A nanobody on a Knr4/Smi1-like domain: design notes

The target is a Knr4/Smi1-like domain-containing protein from Cyanobacteriota, and the binder is a nanobody of 122 residues. Everything said here about structure and binding was computed, and none of it has been measured. Residues are numbered sequentially along each chain shown.

Target sequence: MEILNWENRIREWSQKRIKIFLEDYDEEDLSPEVRKSGYLGYPGAAEEQIVTTEARLNVTFTPSYREFLKASNGLRSISEYSLEFCGTEDIVWYAPDHQDWVDELMETWNKPVTDEEYFVYGDEQSNYTFRPEYLQTSLEISSEDMGYIFLLNPQIIVIDNEWEAWYCNFSSSFGIYRYRSFSEMMEEILNDPEFLG

Starting nanobody: QVQLQESGGGLVQAGGSLRLSCAVSGSKFLPNLMDWYRQAPGKQRELVASLNLVDFTDYADSVKGRFTITRDNAKNTVYLQMNSLKPEDTAVYYCHAKELNRRRPNLGYEYWGQGTQVTVSS

This is the structural model for those sequences.
Amino acid sequence: MEILNWENRIREWSQKRIKIFLEDYDEEDLSPEVRKSGYLGYPGAAEEQIVTTEARLNVTFTPSYREFLKASNGLRSISEYSLEFCGTEDIVWYAPDHQDWVDELMETWNKPVTDEEYFVYGDEQSNYTFRPEYLQTSLEISSEDMGYIFLLNPQIIVIDNEWEAWYCNFSSSFGIYRYRSFSEMMEEILNDPEFLG
Amino acid sequence: QVQLQESGGGLVQAGGSLRLSCAVSGSKFLPNLMDWYRQAPGKQRELVASLNLVDFTDYADSVKGRFTITRDNAKNTVYLQMNSLKPEDTAVYYCHAKELNRRRPNLGYEYWGQGTQVTVSS
């Protein structure tokens, strides 16, 4: 599913998310720019920012992620203690700063997963159909909060030249939920103002 | 909906062994984290062993080297192998599970079994 108007969707989502936040918290607990604007997005990235980032990472961003960045250069945290999505300047490869963890996972979890098992998306997806080797080449697209992080997996393309997207919990409970694209993942988030907590 | 059923408890002499089983029903897959707890009379419930979906384990210091948690995904079952049992291991042993809520990361689900009695005589 393609998100056709990122800015409008983010704006609607922002308003709902802030309203729910204020049921339990005060306006002073909102990040200052969010309190002032009522908007969790950023100004969109310029074409030059995206091209510079693609060159730095040696990738070509997929259509849905590229269009997201053009509409909003990341997403703000709602408060000081919340997860945020990276802008172009902060997108990095996951593994270099987490290599000990990636190595530990690959040593501990080495059960083969067949394509028939792996390529199950949506409600029937098992947390156990995981291939840790893909972390070695994953892009980090969010901050990390309480073990949760969002990644893109360039090694898996299921639909329309879109990279697989991951929503991960690397805490003791451990879990990974995989989406066929960035836009499929964001559809769940933007339709649910409580998703990010 | 998820239900946990323990079995394998009983009376055993010190130095003996038991294997506890926890069968998980109401789900196609084992929950994200599976634990064993125990509770002796008059004491608080304490964590004994845990196992997650990528086979990371943790053990209480008092059982380390003697107890082993494992799983069988095909049978949707978790085991606790208890060796070199001591009288102080006497307790009701509970299977416990945590299932992540992917849409509400702070609102996971927890499930408890009924417990199975383990009694270690001297």
């Amino acid at each position: 599913m393609e998100i056709l108007n990122w800015e409008n969707r983010i704006r609607e989502w922002s308003q709902k998310r802030i309203k729910i936040f204020l049921e339990d918290y005060d306006e002073e607990d909102l990040s200052p720019e969010v309190r002032k604007s009522g908007y969790l997005g950023y100004p969109g990235a310029a074409e030059e920012q995206i091209v510079t980032t693609e060159a730095r990472l040696n990738v070509t961003f997929t259509p849905s992620y590229r269009e997201f960045l053009k509409a909003s250069n990341g997403l703000r945290s709602i408060s000081e203690y919340s997860l945020e999505f990276c802008g172009t300047e902060d997108i990095v490869w996951y593994a270099p700063d987490h290599q000990d963890w990636v190595d530990e996972l690959m040593e501990t979890w080495n059960k083969p997963v067949t394509d028939e098992e792996y390529f199950v998306y949506g409600d029937e997806q098992s947390n156990y159909t995981f291939r840790p080797e893909y972390l070695q080449t994953s892009l980090e697209i969010s901050s990390e909060d309480m073990g949760y992080i969002f990644l893109l997996n360039p090694q898996i393309i299921v639909i329309d030249n879109e990279w697989e997207a991951w929503y991960c919990n690397f805490s003791s409970s451990f879990g990974i939920y995989r989406y066929r694209s960035f836009s499929e993942m964001m559809e769940e988030i933007l339709n649910d103002p409580e998703f990010l907590g | 909906q998820v239900q946990l059923q323990e079995s394998g408890g009983g009376l055993v002499q010190a130095g003996g062994s038991l294997r506890l089983s926890c069968a998980v029903s109401g789900s196609k897959f084992l929950p994200n984290l599976m634990d064993w707890y125990r509770q002796a009379p008059g004491k608080q419930r304490e964590l004994v062993a845990s196992l997650n979906l990528v086979d990371f384990t943790d053990y209480a210091d008092s059982v380390k080297g003697r107890f082993t948690i494992t799983r069988d995904n095909a049978k949707n079952t978790v085991y606790l192998q208890m060796n070199s049992l001591k009288p102080e291991d006497t307790a009701v042993y509970y299977c416990h599970a945590k299932e992540l809520n992917r849409r509400r990361p702070n609102l996971g689900y927890e499930y408890w079994g009924q417990g199975t009695q383990v009694t270690v005589s001297s």

In the starting model, all three CDRs touch the target. In CDR1, K28 forms a salt bridge with the target's E124, while N32 hydrogen-bonds to N127 and to the backbone of F174. In CDR2, V54 lies among L105, W109, F130 and F174, and F56 sits against W101, E104, L105 and T108. CDR3 brings a run of arginines, R102, R103 and R104, to the target's acidic D123, E188, D192 and E194. Beside them, L100 touches N169 and S173, and P105 rests on Y148 and F195. This design is the first parent; each variant is compared with the parent of the moment and replaces it only if predicted to bind better.

The first variant carries two swaps, K28E in CDR1 and R104Y in CDR3. For it, the predicted binding affinity declines by a large margin, and the parent stays. In the parent, K28 pairs with the target's E124, and R104 pairs with D192 and E194. The model settles on no reliable placement for either new side chain, so there are no new contacts to read. A likely reason is charge: E28 would put a negative group near a negative residue, and Y104 cannot form a salt bridge. The two effects can't be separated.

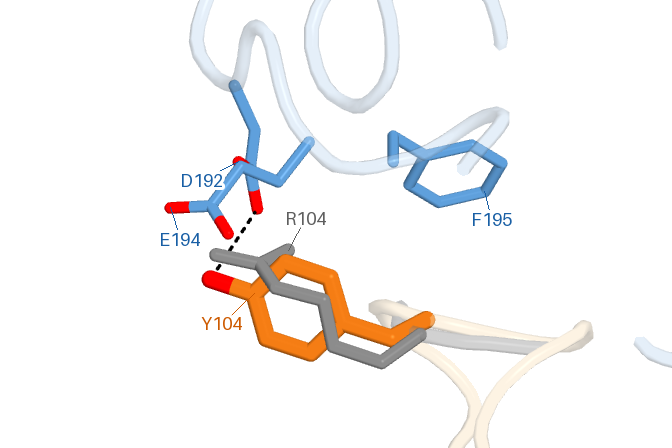
Close-up of R104Y, with the old side chain in gray, the new one in orange and the target's D192, E194 and F195 in blue. Throughout, dashed lines are the polar contacts of just the one model drawn; the description keeps to bonds found in a majority of the models.

The next variant has a single swap, L100W, in CDR3. It is predicted to bind the target far more tightly than the parent, and it becomes the new parent. L100 touches only N169 and S173 of the target. W100 reaches Y148, Y167, N169, G175 and I176. Nearby, the backbone of R102 gains a hydrogen bond to Y167, although the salt bridges from D55 to K111 and from R102 to D123 are lost. The gain probably comes from size and aromaticity, since the larger ring system covers much more of this tyrosine-rich surface.

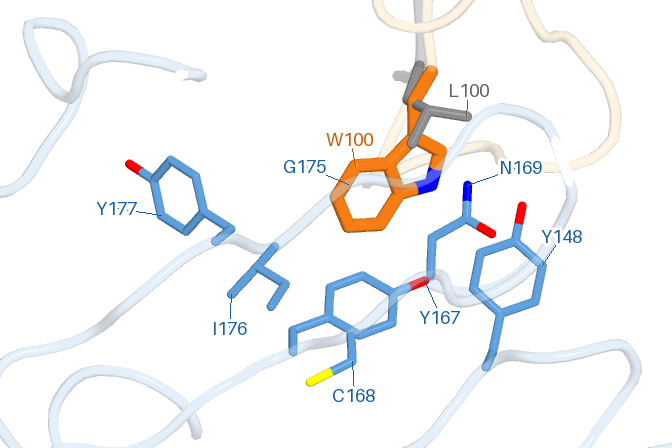
Close-up of L100W with the target's Y148, Y167, C168, N169, G175, I176 and Y177.

F29H in CDR1 and P105I in CDR3 come next, together. Our calculations indicate that the pair is roughly neutral toward complex formation, so the parent stays. F29 lies along Q125, S126, N127 and Y128; H29 keeps Y128 and hydrogen-bonds to S126. P105 rests on Y148 alone, whereas I105 also meets Y167 and L196 and makes backbone hydrogen bonds to Y167 and F195. Meanwhile R102 loses its contacts with Y167. Gains at 105 may be offset by losses elsewhere, though the pair can't be split.

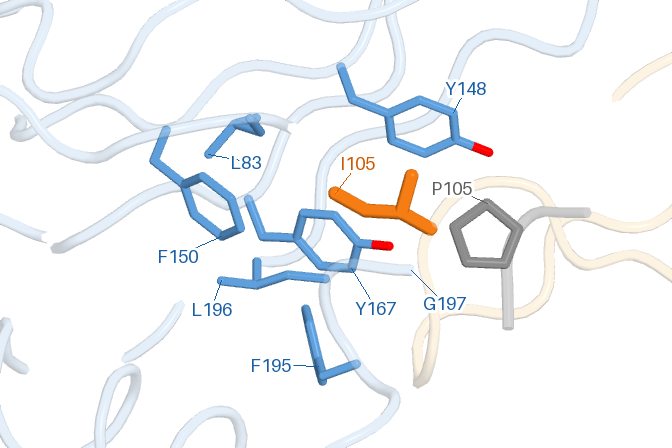
Close-up of P105I with the target's L83, Y148, F150, Y167, F195, L196 and G197.

The following variant joins L53V in CDR2 with G108Y in CDR3. It is predicted to bind the target better, and it becomes the parent. L53 lies on N127 and Y128, while V53 turns to F174 instead. Neither G108 nor Y108 has a steady contact with the target. Elsewhere, D55 regains its salt bridge with K111, and P105 adds a contact with G197. These changes are modest, and they don't show which swap matters.

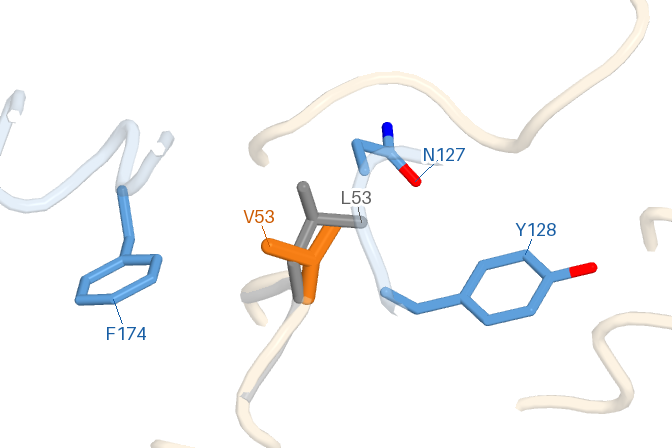
Close-up of L53V with the target's N127, Y128 and F174.

Two neighbors in CDR1 change next, F29M and L30H. The predicted effect on binding is strongly negative, and the parent stays. F29 covers Q125, S126 and Y128; M29 covers S126 and N127. At position 30 the backbone hydrogen bond to N127 survives, and H30 adds a contact with Y128. Y108 even gains a hydrogen bond to N169. The contacts shift too little to explain so large a loss.

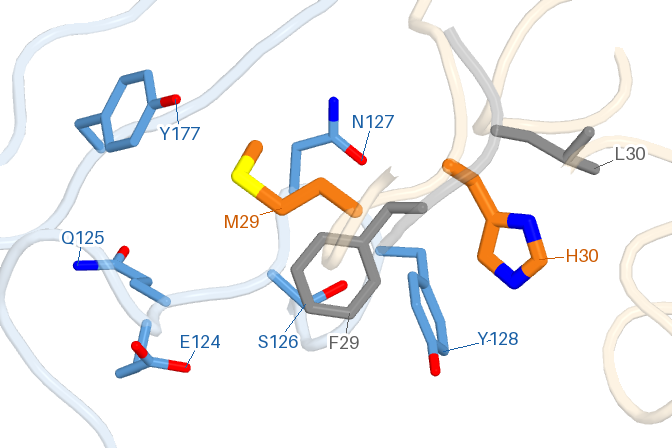
Close-up of F29M and L30H with the target's E124, Q125, S126, N127, Y128 and Y177.

R102T and R103Y then alter two of the CDR3 arginines. In the model, these swaps render the binder much less sticky toward the target, and the parent stays. R102 contacts Y167 and Y177 and forms a salt bridge with E188; R103 also pairs with E188 and lies against F195. Neither replacement has a placement that can be trusted. The plainest inference is that removing two positive charges facing E188 is costly, without saying which arginine counts more.

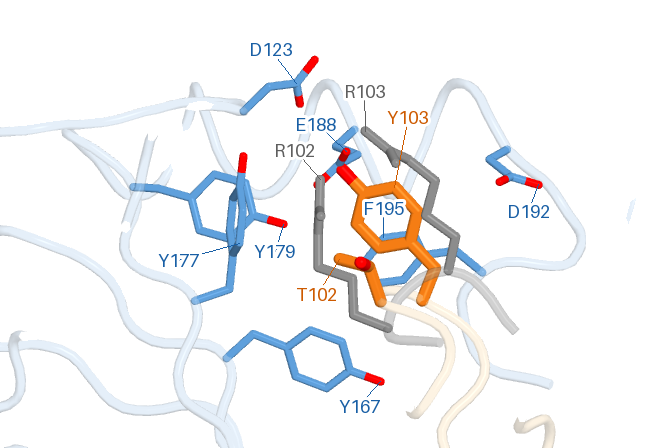
Close-up of R103Y and R102T, the variant laid onto the earlier design's pose, with the target's D123, Y167, Y177, Y179, E188, D192 and F195.

Four swaps come together in the next variant: L30D and N32L in CDR1, N52V and V54L in CDR2. Its predicted affinity declines by a large margin, and the parent stays. D30 gains a salt bridge with K111. L32, however, loses the side-chain hydrogen bond that N32 makes to the backbone of F174, and V52 gives up N52's contact with F174. L54 trades W109, F130 and F174 for W101, E104 and L105. K28 also loses its salt bridge with E124. Part of the cost may be that leucine, being nonpolar, cannot replace asparagine's hydrogen bond, but four swaps blur the cause.

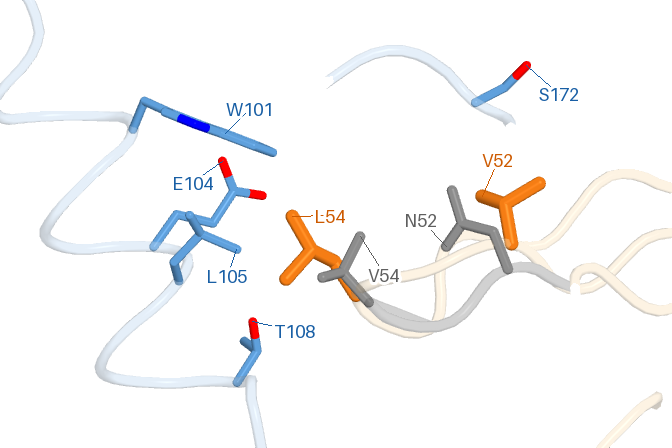
Close-up of V54L and N52V, the old binder laid onto the new pose, with the target's W101, E104, L105, T108 and S172.

K28Q in CDR1 is next, paired with P105S in CDR3. This variant is predicted to bind the target less tightly than the parent, which stays. Q28 has only a faint contact with E124 where K28 has a salt bridge. S105 keeps its contacts with Y148 and gains hydrogen bonds to the backbones of F195 and L196, but it gives up P105's packing against L196 and G197. W100 loses its hydrogen bond to Y148. The lost charge at 28 is a reasonable suspect, though not an isolated one.

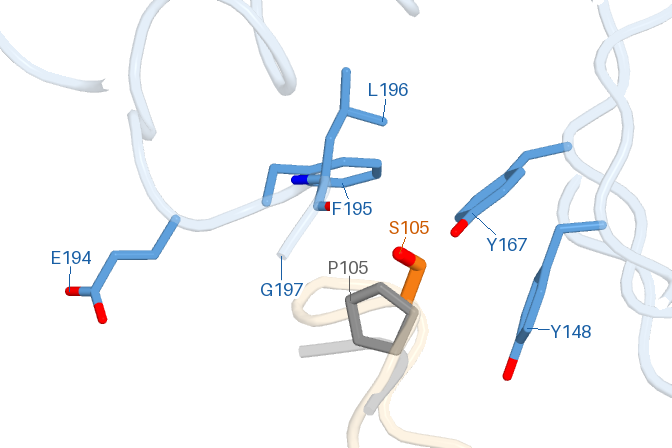
Close-up of P105S with the target's Y148, Y167, E194, F195, L196 and G197.

F29Y in CDR1 is now tried with W100L in CDR3. Our calculations indicate that the pair strongly disfavors complex formation, and the parent stays. Y29 keeps S126 and Y128 but not Q125. W100 spans Y148, Y167, N169, G175, I176 and Y177, with a hydrogen bond to Y148; L100 keeps only N169 and Y177 and adds S173. The smaller side chain probably uncovers much of the surface that tryptophan fills.

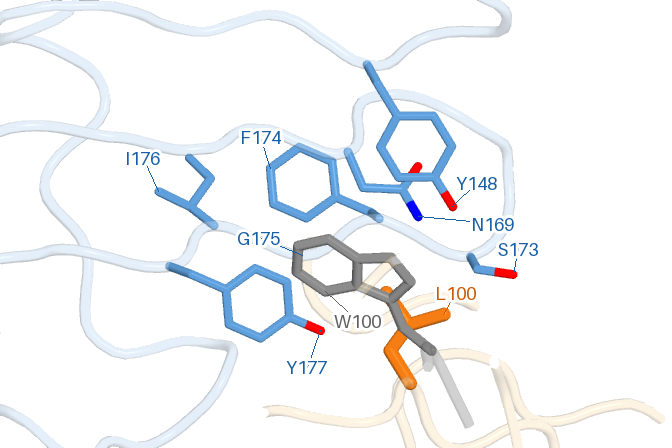
Close-up of W100L with the target's Y148, N169, S173, F174, G175, I176 and Y177.

W100L returns with a different partner, V53I in CDR2. The variant is predicted to bind the target much worse, and the parent stays. I53 actually gains contacts, adding N127 and Y128 to V53's F174. L100 is left with N169 and S173, and R102 loses its packing on Y167 and its hydrogen bond to Y177. As before, the lost aromatic surface at 100 is the likelier cause, because the contacts at 53 grow.

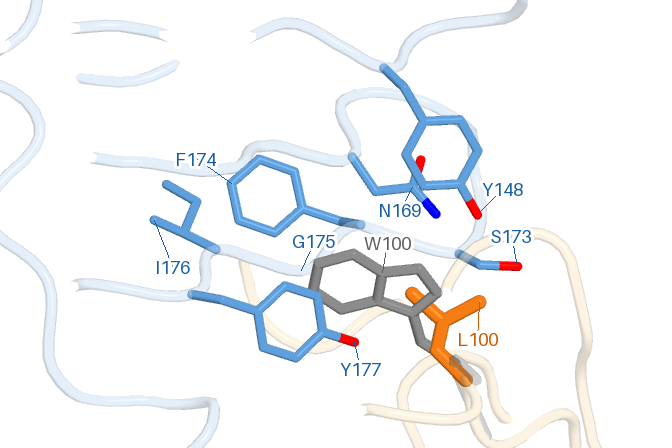
Close-up of W100L with the target's Y148, N169, S173, F174, G175, I176 and Y177.

A single swap follows, N32A in CDR1. Its predicted effect on binding is negative, and the parent stays. The side chain of N32 hydrogen-bonds to the backbone of F174 and touches S173. A32 keeps contact with F174 and gains Y128, including a backbone hydrogen bond, but its side chain can form no hydrogen bond. The whole pose shifts, and K28 loses its salt bridge with E124. Because nothing else changes in the sequence, the loss belongs to this swap, most likely through the missing polar group.

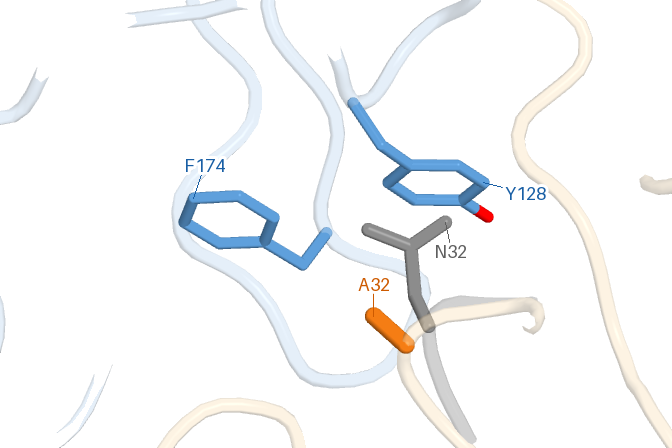
Close-up of N32A, the old binder laid onto the new pose, with the target's Y128 and F174.

The next variant changes three CDR1 positions, F29L, L30I and L33Y, along with N52D in CDR2. In the model it is far less sticky toward the target, and the parent stays. L29 keeps only Y128, the backbone of I30 bonds to K111 instead of N127, and Y33 moves from S173 to S172. D52 has no steady contact, where N52 touches F174. The pose shifts again, and K28 loses E124. One plausible factor is that leucine covers less than phenylalanine at 29, but the swaps can't be told apart.

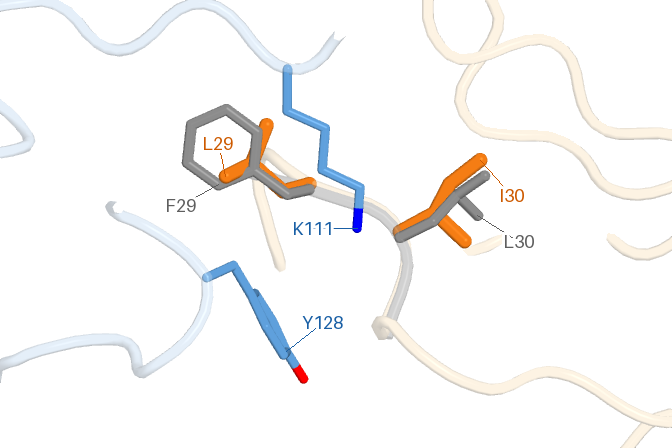
Close-up of F29L and L30I, the old binder laid onto the new pose, with the target's K111 and Y128.

D55W in CDR2 and R102P in CDR3 are then combined. For this variant, the predicted affinity declines by a large margin, and the parent stays. D55 touches W109 and pairs with K111, whereas W55 has little more than a brush with T108. R102 contacts Y167 and Y177 and forms a salt bridge with E188; P102 keeps only Y177. Each swap removes a charge that has an opposite partner on the target, which probably explains some of the loss.

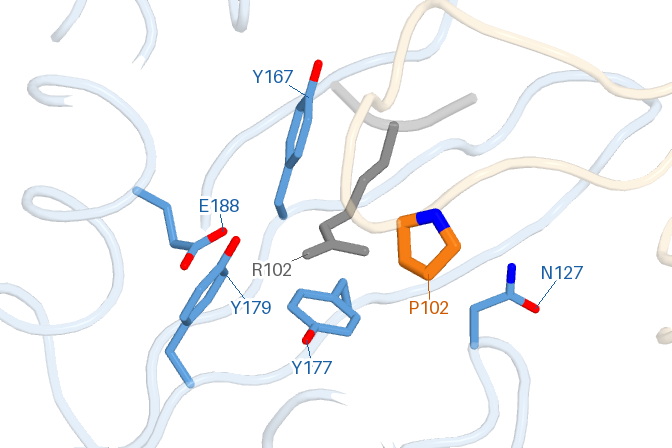
Close-up of R102P with the target's N127, Y167, Y177, Y179 and E188.

L30T in CDR1 is next, and P105I comes back in CDR3. The variant is predicted to bind the target more tightly than the parent, and it takes over as parent. The backbone at position 30 moves its hydrogen bond from N127 to Y128. I105 swaps G197 for Y167 and makes backbone hydrogen bonds to Y167 and F195, while D55 loses both W109 and K111. Isoleucine's greasy side chain seems suited to the patch formed by Y148, Y167 and L196. Still, P105I made no clear difference beside F29H, so the credit is shared.

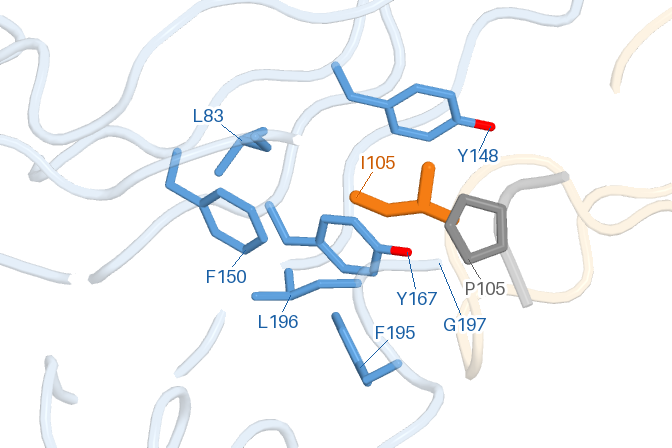
Close-up of P105I with the target's L83, Y148, F150, Y167, F195, L196 and G197.

Another variant makes four swaps: L33R in CDR1, F56M in CDR2, and K98E and R102P in CDR3. It is predicted to bind the target better, and it becomes the parent. R33 hydrogen-bonds to S172 and S173, where L33 only touches S173. E98 also hydrogen-bonds to S173, which K98 scarcely meets. M56 keeps all four of F56's neighbors. In this parent R102 touches only Y177, and P102 adds N127 and Y167, with a backbone hydrogen bond to Y167. The new polar groups facing the serines may help, but no swap can be singled out.

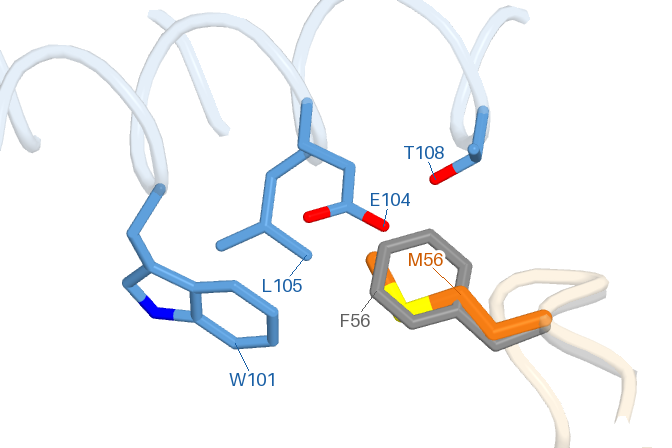
Close-up of F56M with the target's W101, E104, L105 and T108.

The last variant pairs F29T in CDR1 with R103F in CDR3. Our calculations indicate that it disfavors complex formation, and the parent stays. T29 keeps Y128 but loses Q125 and S126. R103 has only slight contact with D192 and F195, while F103 rests on Y177. P102 loses its contacts with Y167. Threonine's smaller side chain probably leaves part of the surface near 29 uncovered, though R103F may contribute.

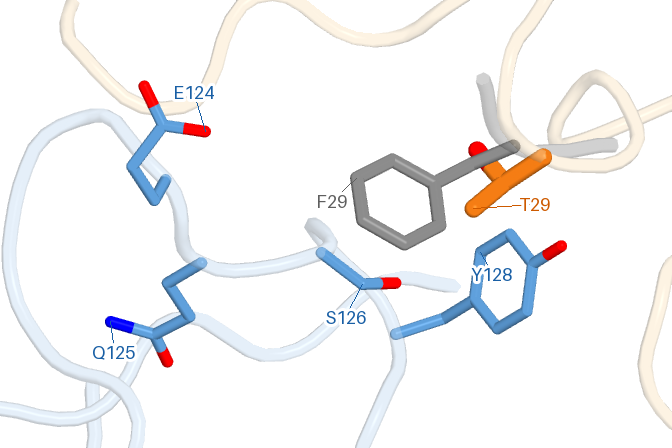
Close-up of F29T with the target's E124, Q125, S126 and Y128.

The best design overall is therefore the variant that brought in L33R, F56M, K98E and R102P, on top of L100W, L53V, G108Y, L30T and P105I. It is predicted to bind far more tightly than the starting nanobody.

Best design: QVQLQESGGGLVQAGGSLRLSCAVSGSKFTPNRMDWYRQAPGKQRELVASLNVVDMTDYADSVKGRFTITRDNAKNTVYLQMNSLKPEDTAVYYCHAEEWNPRRINLYYEYWGQGTQVTVSS

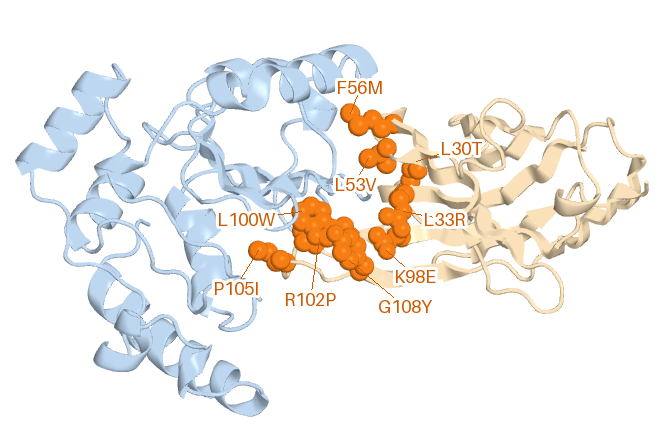
The whole final complex, with the target in pale blue, the binder in pale orange, and the side chains that differ from the start as orange spheres.

What this target wants, as far as the predictions go, is clearest at position 100. They favor a large aromatic side chain there, set among Y148, Y167, N169, G175, I176 and Y177: tryptophan helps greatly on its own, and both variants that return to leucine lose badly. Position 32 favors asparagine, whose side chain reaches the backbone of F174; alanine alone weakens binding, and leucine appears in a losing group. The other lessons rest on combined swaps. A positive charge at 28 suits E124, and arginine at 104 suits D192 and E194. Phenylalanine at 29 is best kept, since no replacement improves the design, though histidine is tolerated in one pairing. At 52 and 54, asparagine and valine remain the safer choices. Position 56 needs a bulky nonpolar side chain against W101 and L105, and both phenylalanine and methionine serve. Isoleucine at 105 fits the greasy patch by Y148 and L196, while polar groups at 33 and 98 can meet S172 and S173. Position 102 depends on context: proline appears in one losing variant and one winning one. The predictions advise against placing a negative charge near E124, stripping arginines that face the acidic residues, or shrinking the tryptophan at 100.